Student: The target is the GNAT-family toxin component of a toxin-antitoxin system from Kingella.

Target sequence: MNDNPAVVVLNKGVEPLNETHNRKGFDCGVPALNDFLQKFAGQKSNRNQAQTYVLSADDNETIIGYFTLTMTRFNWHEIVGKKSKTVDTAALIARLAVDKRFTGQGVGLFLLRTALEKLIIANDILGVPIIVVDAKDGVSAFYETVGFQFLEQGSSRLFITMETILNSQKIK

Starting minibinder: NKKEEKRKIAEEFYEKILEKAKKKYTPEQVELIRFLLQAELERYLDDDDDDDGDGFFEFLKAINL

The two are predicted to dock like this:
């Protein structure tokens, strides 16, 4: 536990990024993830590119962690060779970050589980057969433990099928 | 052009999908669904190898219309 880990209230849930959140105070130790939240996530053009969800502390201002959701192409040529002109689609968890002050408390797993739950709901309506994560800066082991597999050798991207996710829910 | 025509067709299907979603899900959940549909559509509208529009029709199939 770091500063005051007992104040992390996971049952609060996430909410869309809004103006009450202190974006400038967020520091997960990865500059690109800090920069996105601080400089880009609130911009109109970025809101149209990815949806950002935030877990805040009890003050509703301190950002404990965040993730982003969007859609991306999923090209089977990178895995199994040539395909037809048709391009499959996938949901993308493009960013997932936890502030240094709150590490080691299961926040990362909570954020991932929450993102997957939202995508299960989306799958019911629009179909989401593949989920991709962008595991920048060496955090791939976290996703591999959950069942994600690398999209290609040396890539920061991993994937899991929606079928695998739904089956894991039923086994529980 | 063909892109604008595809957008108009997709927007008609969006209304049907969102009405279905509104009967089952909260406004916040519906807003995510709306966003993901738009993100998906823009990908297919930028399809460089759209000879017969296969990608666009595969998109429509994937959203269960």
């Amino acid at each position: 536990m770091n500063d005051n880990p007992a104040v992390v209230v996971l049952n609060k849930g996430v909410e869309p990024l809004n103006e009450t959140h202190n974006r400038k105070g967020f520091d997960c130790g990865v500059p690109a993830l800090n920069d996105f939240l601080q400089k880009f996530a609130g911009q109109k053009s970025n809101r149209n590119q990815a949806q950002t969800y935030v877990l805040s502390a009890d003050d509703n201002e301190t950002i404990i962690g965040y993730f982003t959701l969007t859609m991306t192409r999923f090209n089977w040529h990178e895995i199994v060779g040539k395909k037809s002109k048709t391009v499959d689609t996938a949901a993308l968890i493009a960013r997932l970050a936890v502030d240094k002050r709150f590490t080691g408390q299961g926040v990362g797993l909570f954020l991932l589980r929450t993102a997957l739950e939202k995508l299960i709901i989306a799958n019911d309506i629009l179909g989401v057969p593949i989920i991709v994560v962008d595991a920048k800066d060496g955090v791939s082991a976290f996703y591999e433990t959950v069942g994600f597999q690398f999209l290609e050798q040396g890539s920061s991207r991993l994937f899991i099928t929606m079928e695998t996710i739904l089956n894991s829910q039923k086994i529980k | 052009n063909k892109k604008e025509e595809k957008r108009k067709i997709a927007e008609e299907f969006y209304e049907k999908i969102l009405e279905k979603a509104k009967k089952k899900y909260t406004p916040e959940q519906v807003e995510l669904i709306r966003f993901l549909l738009q993100a998906e559509l823009e990908r297919y509208l930028d399809d460089d190898d759209d000879d017969d529009g296969d990608g666009f029709f595969e998109f429509l199939k994937a959203i269960n219309l």

Tutor: All structures here are computer models, and the binding outcomes are predicted from them, not measured.

Student: The first design changes the binder with Y25W and E58D. Y25, in a loop, lies against target I121, D124 and I125 and hydrogen-bonds to D124, while E58 touches target T86. What happens?

Tutor: The pair is predicted to weaken binding greatly, leaving no reliable bound arrangement. Tryptophan is bulkier and lacks tyrosine's hydroxyl, so it may fit poorly, though the shorter aspartate could also contribute. The starting design remains the incumbent, the best so far, on which each new design is built.

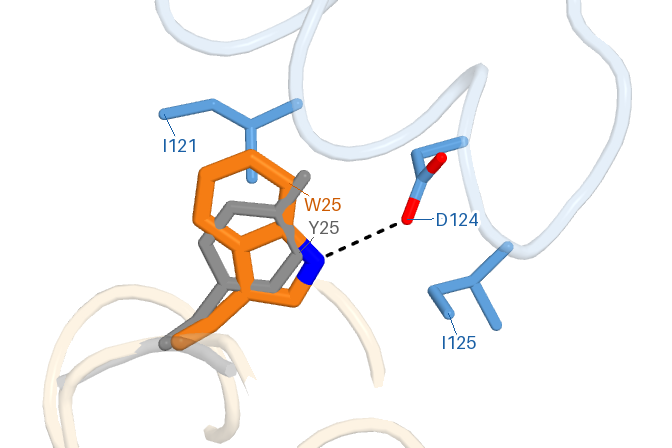
Y25W beside target I121, D124 and I125, with the old side chain gray, the new one orange and target residues blue. The close-ups each come from a single predicted structure, whose polar contacts are dashed; a bond that most other predictions lack is treated as absent in the text.

Student: Next come K20L and R43K. K20 has no lasting target contact. R43, in the binder's second helix, rests on target T72, R73 and T89, close to R73's positive charge.

Tutor: These are predicted to impair binding severely, and the binder cannot be placed with confidence. Lysine keeps the like charge while giving up arginine's broad, flat tip, which may cost packing. K20L could share the blame.

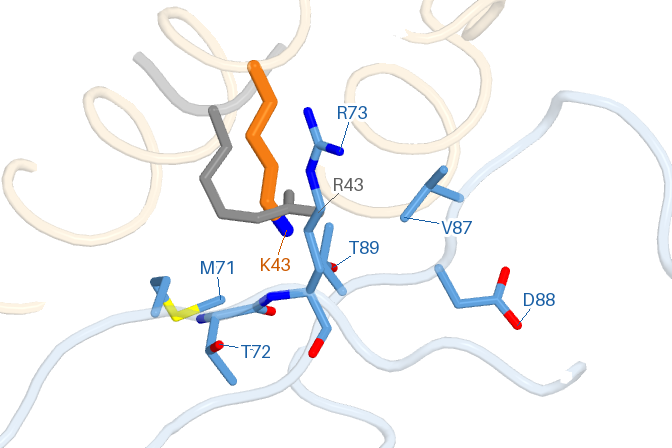
R43K laid onto the incumbent's pose, near target T72, R73 and T89.

Student: What about I33K with A62T? I33 sits against target A122 and I125, and A62 only grazes target L126.

Tutor: A large weakening of binding is predicted, with no trustworthy pose. Lysine probably brings a charge into a nonpolar patch where water cannot easily reach it, although its effect is not separated from the threonine's.

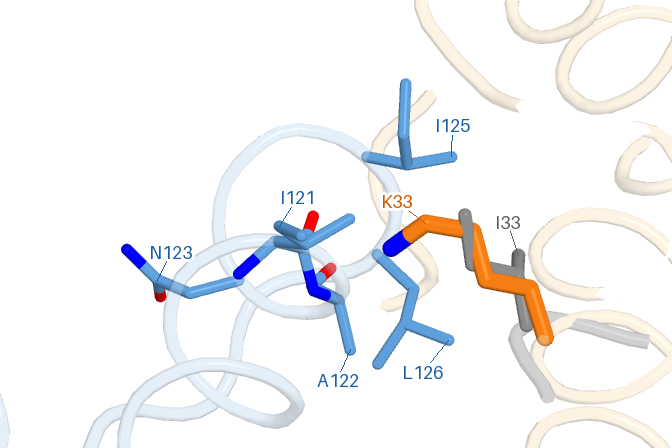
I33K laid onto the incumbent's pose, near target A122, I125 and L126.

Student: And Y25R with I63V? Y25 covers target I121, D124 and I125, and I63, in the third helix, touches target L126.

Tutor: Together they are predicted to impair binding sharply, and the model finds no dependable placement. Arginine could in principle pair with D124, but it may replace the ring poorly against the isoleucines. Valine also offers L126 less surface.

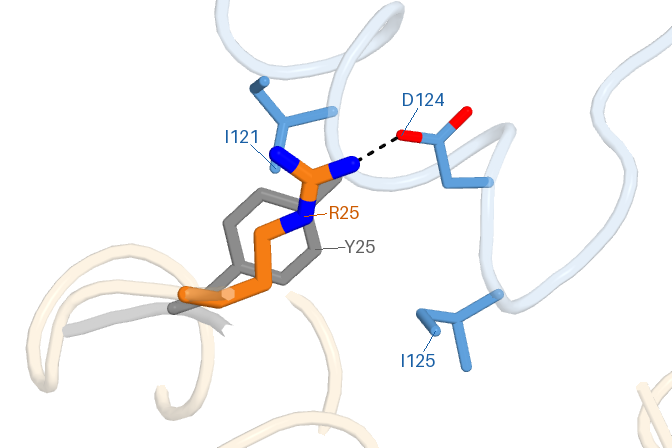
Y25R beside target I121, D124 and I125.

Student: Now E40P and Y44F. E40 contacts target M71 and hydrogen-bonds to target T89. Y44 touches T89 and hydrogen-bonds to the backbone of target V87.

Tutor: This design is predicted to weaken binding. P40 merely brushes M71 and T89, and F44 keeps no stable contact, so both hydrogen bonds disappear. Proline may also distort the helix, since its backbone nitrogen cannot donate a hydrogen bond.

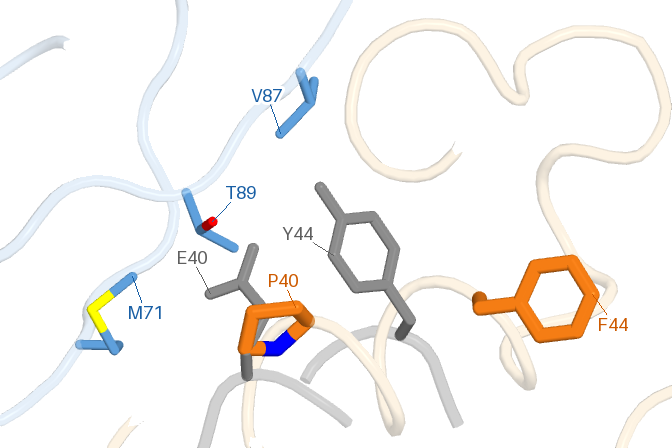
E40P and Y44F near target M71, V87 and T89.

Student: How does L32I fare with I63V? L32 nestles among target Q51, Y53, L69 and K118, while I63 meets target L126.

Tutor: It is predicted to weaken binding drastically, with no credible pose. Isoleucine branches closer to the backbone than leucine and may not fit the same hollow. However, I63V appears in both this design and the Y25R one, so it could account for both losses.

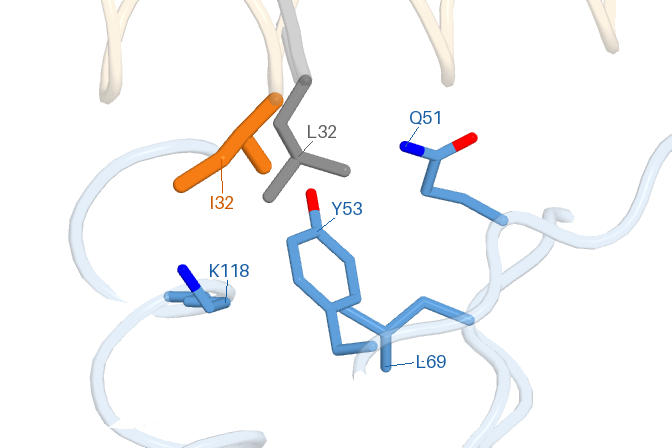
L32I among target Q51, Y53, L69 and K118.

Student: Then F35V and F59Y. F35 spreads over target N48, Q49, A50, Q51 and T70, and F59 has no regular target contact.

Tutor: The pair is predicted to strengthen binding, and both changes enter the incumbent. V35 keeps Q49 and A50. Y59 reaches target V87 and L126, hydrogen-bonding to L126's backbone. Binder E28 also gains a hydrogen bond to target Y53. The new hydroxyl may anchor the third helix, or the smaller valine may let the second settle better.

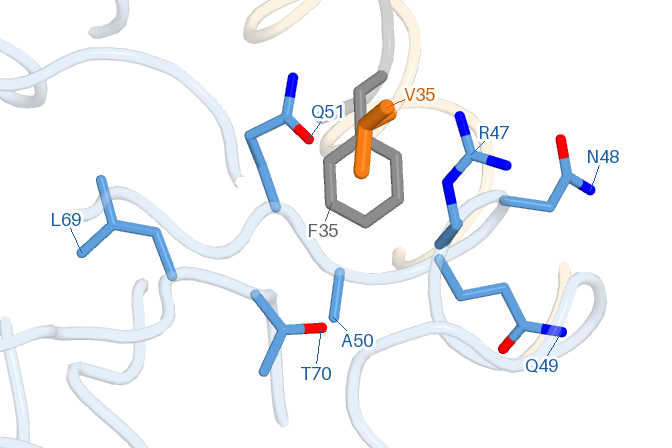
F35V beside target N48, Q49, A50 and Q51.

Student: What of E40I and E42G? In the new incumbent, E40 hydrogen-bonds to target T89 and E42 leans on target Q49.

Tutor: Predicted binding is essentially unchanged, so the incumbent stays. I40 contacts target M71, T89 and L126, while G42 scarcely reaches Q49. Added nonpolar packing may offset the lost hydrogen bond and glycine's tendency to loosen helices.

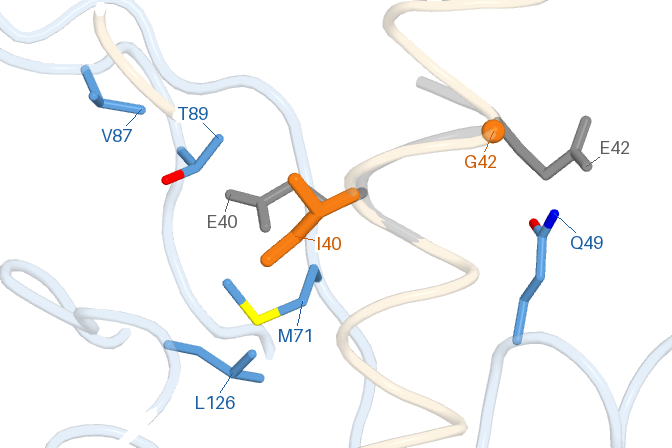
E40I and E42G near target Q49, M71, T89 and L126.

Student: Next are L36F and R43L. L36 touches target T70 and M71. R43 lies along target T72 and R73, with hydrogen bonds to M71's backbone and, from its own backbone, to R73.

Tutor: They are predicted to improve binding, and both are carried forward. F36 keeps the old contacts and adds target L69, A91, L119, A122 and L126, apparently filling a hydrophobic pocket between strand and helix. L43 rests on M71, T72 and R73 and retains the backbone bond to R73. Unlike the earlier lysine, it removes a positive charge beside R73. Either change could drive the gain.

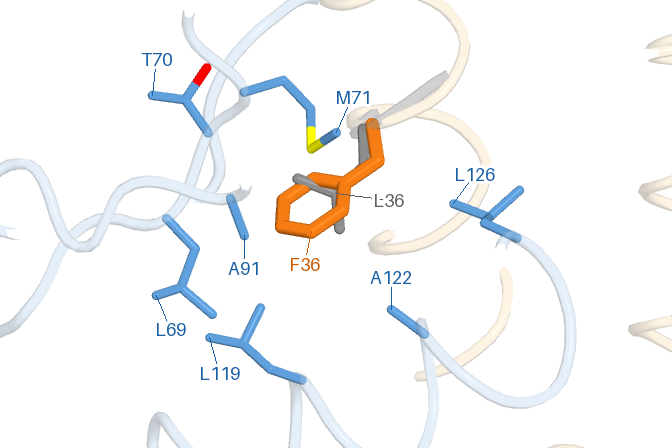
L36F among target L69, M71, L119, A122 and L126.

Student: And A21R with E40M? A21, in the first helix, touches target I125, and E40 still hydrogen-bonds to target T89.

Tutor: This combination is predicted to strengthen binding and becomes the incumbent. R21 stays on I125, and M40 trades T89 for target M71. Binder E4 gains a salt bridge to target R47, which binder R7 also touches, while binder K24 loses its bridge to target D124. A flexible nonpolar chain plausibly suits M71, but the credit cannot be divided.

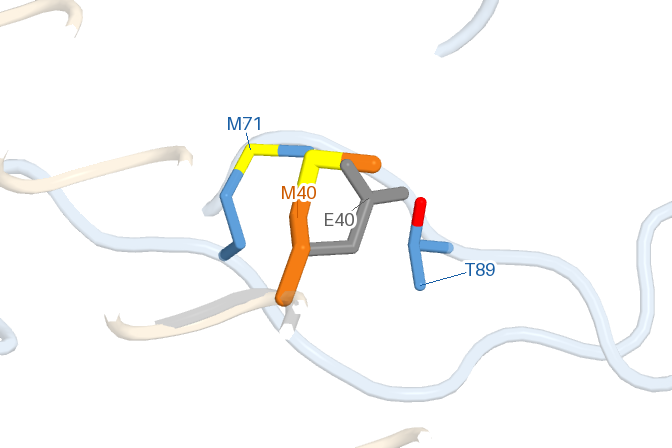
E40M beside target M71 and T89.

Student: What do D54Q and K61D do? Both positions are in the third helix, without persistent target contacts.

Tutor: They are predicted to impair binding, so neither is kept. The new residues stay off the target too. Binder E11 loses a salt bridge to target R47 and binder E42 gains one, but the contacts do not explain the decline.

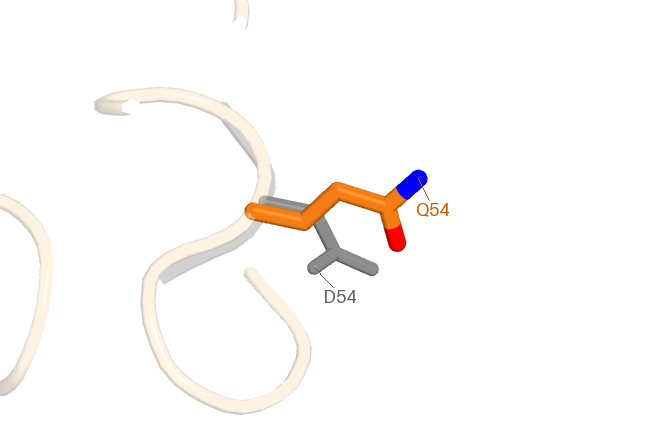
D54Q, with no target residue close enough to be drawn.

Student: Now Q29V and E42R. Q29 rests on target I121, and E42 on target Q49.

Tutor: The changes are predicted to weaken binding. V29 keeps I121 and R42 adds a hydrogen bond to Q49, yet binder E4 and R7 lose hold of target R47. Reversing a charge near that arginine may be unfavorable, and valine suits helices less well than glutamine.

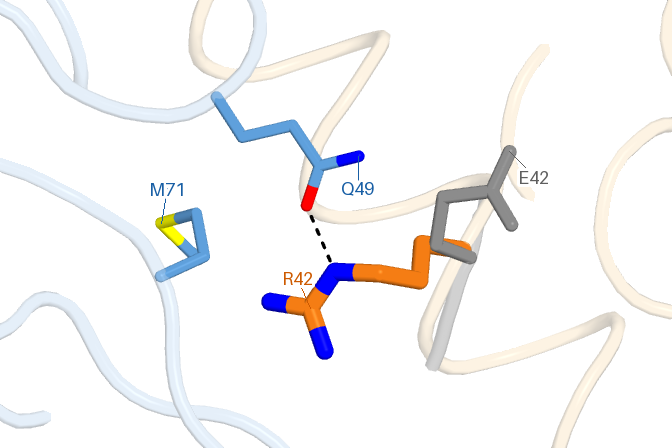
E42R near target Q49 and M71.

Student: How about R21W and I63M, where R21 contacts target I125 and I63 contacts target L126?

Tutor: These are predicted to impair binding. Each replacement keeps its partner, and binder Y44 regains its hydrogen bond to target V87, but binder E4 and R7 again leave target R47. The new shapes may shift the binder slightly, though the cause is unclear.

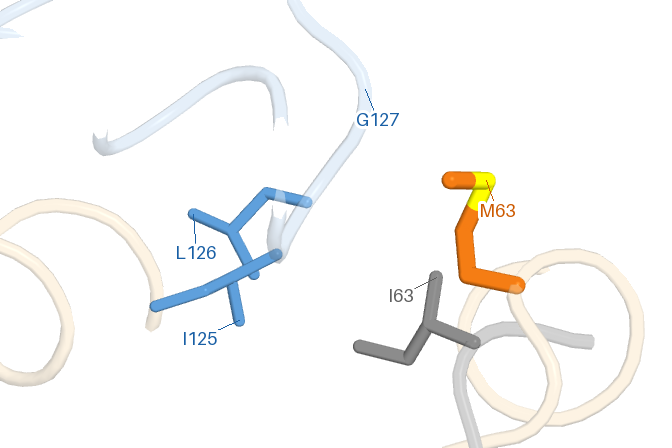
I63M beside target I125, L126 and G127.

Student: Then A39V and G55A. A39 sits against target Q49 and M71, while G55 makes no consistent target contact.

Tutor: The pair is predicted to weaken binding greatly. V39 keeps only M71, and A55 stays off the target. Binder R21, V35 and Q38 lose target I125, N48 and R47, respectively. Valine may wedge the helix away where alanine fits closely, or G55A may strain the binder's fold.

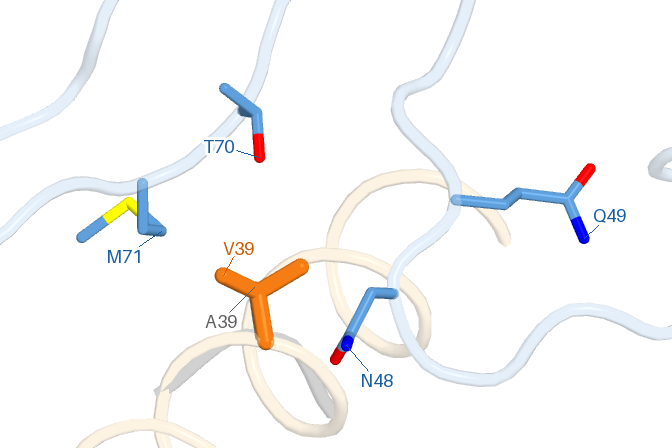
A39V near target N48, Q49, T70 and M71.

Student: What happens with Q38H and I63F? Q38 touches target R47, and I63 touches target L126.

Tutor: A severe impairment of binding is predicted. H38 moves to target N48 and Q49, and F63 reaches target G127 as well as L126. Binder Y59 gains a hydrogen bond to G127's backbone, but binder E4 and R7 lose R47. The rings may displace the binder, so new contacts need not mean a better fit.

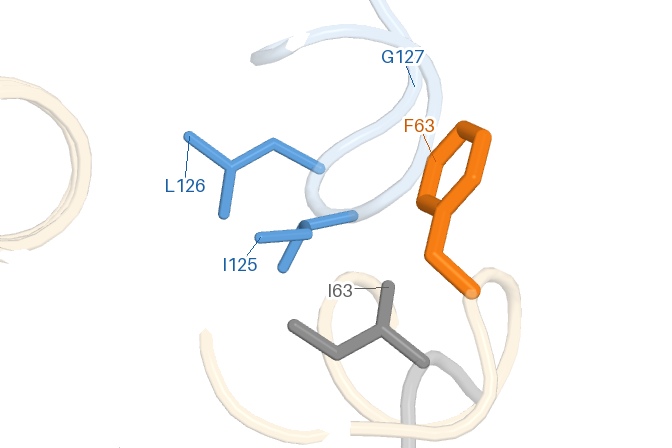
I63F beside target I125, L126 and G127.

Student: And Q29L with I33R? Q29 meets target I121, and I33 now lies against target A122, I125 and L126.

Tutor: They are predicted to weaken binding drastically, and no convincing pose emerges. As with I33K, a charge on this hydrophobic patch is the likeliest cause, though Q29L may contribute.

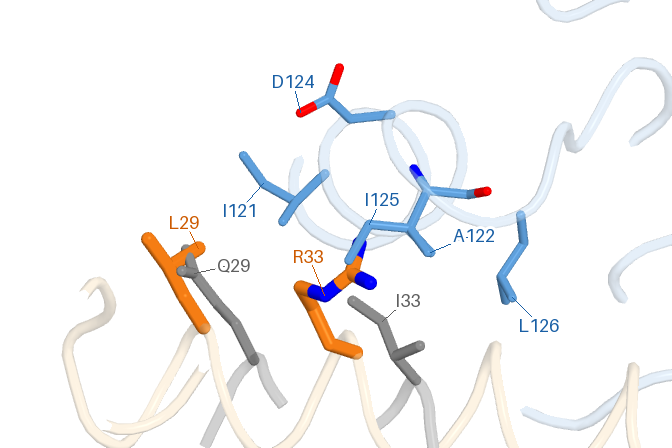
I33R and Q29L laid onto the incumbent's pose, near target I121, A122, I125 and L126.

Student: Which design is best overall?

Tutor: The incumbent carrying A21R, F35V, L36F, E40M, R43L and F59Y. It has a confidently modeled interface and is predicted to bind far better than the starting design.

Its sequence is: NKKEEKRKIAEEFYEKILEKRKKKYTPEQVELIRVFLQAMLELYLDDDDDDDGDGFFEYLKAINL

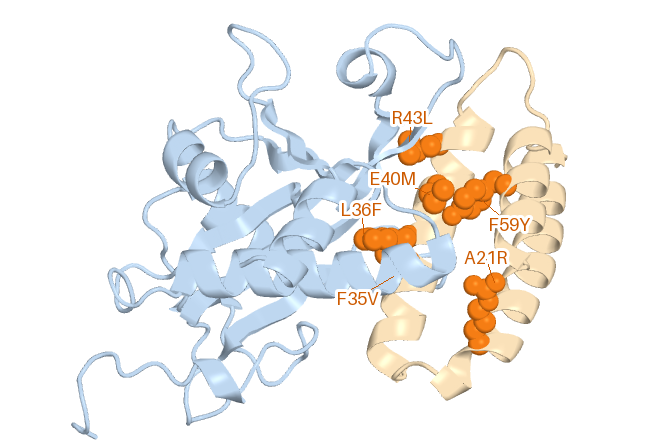
The whole final complex, with the target pale blue, the binder pale orange and side chains that differ from the start as orange spheres.

Student: So what does this target want from a binder?

Tutor: The predictions favor a largely nonpolar helix face against target L69 to R73 and K118 to L126. At its center, binder F36 fills the pocket, with leucine at 32 and isoleucine at 33 alongside. Smaller V35 and A39 lie by target Q49, and uncharged M40 and L43 cover target M71. Binder Y25 rests on target I121 and I125, while Y59 and I63 meet target L126.

Polar contacts line the rim: binder E28 with target Y53 and K118, E4 and E11 with target R47, and Y59's hydrogen bond to the target backbone.

The predictions argue against positive charge at binder position 33, proline at 40, more bulk at 39 and the replacements tried for Y25, L32 and I63. They also tend to favor keeping the contacts with target R47. Since every change comes paired with another, these preferences for individual positions remain inferences.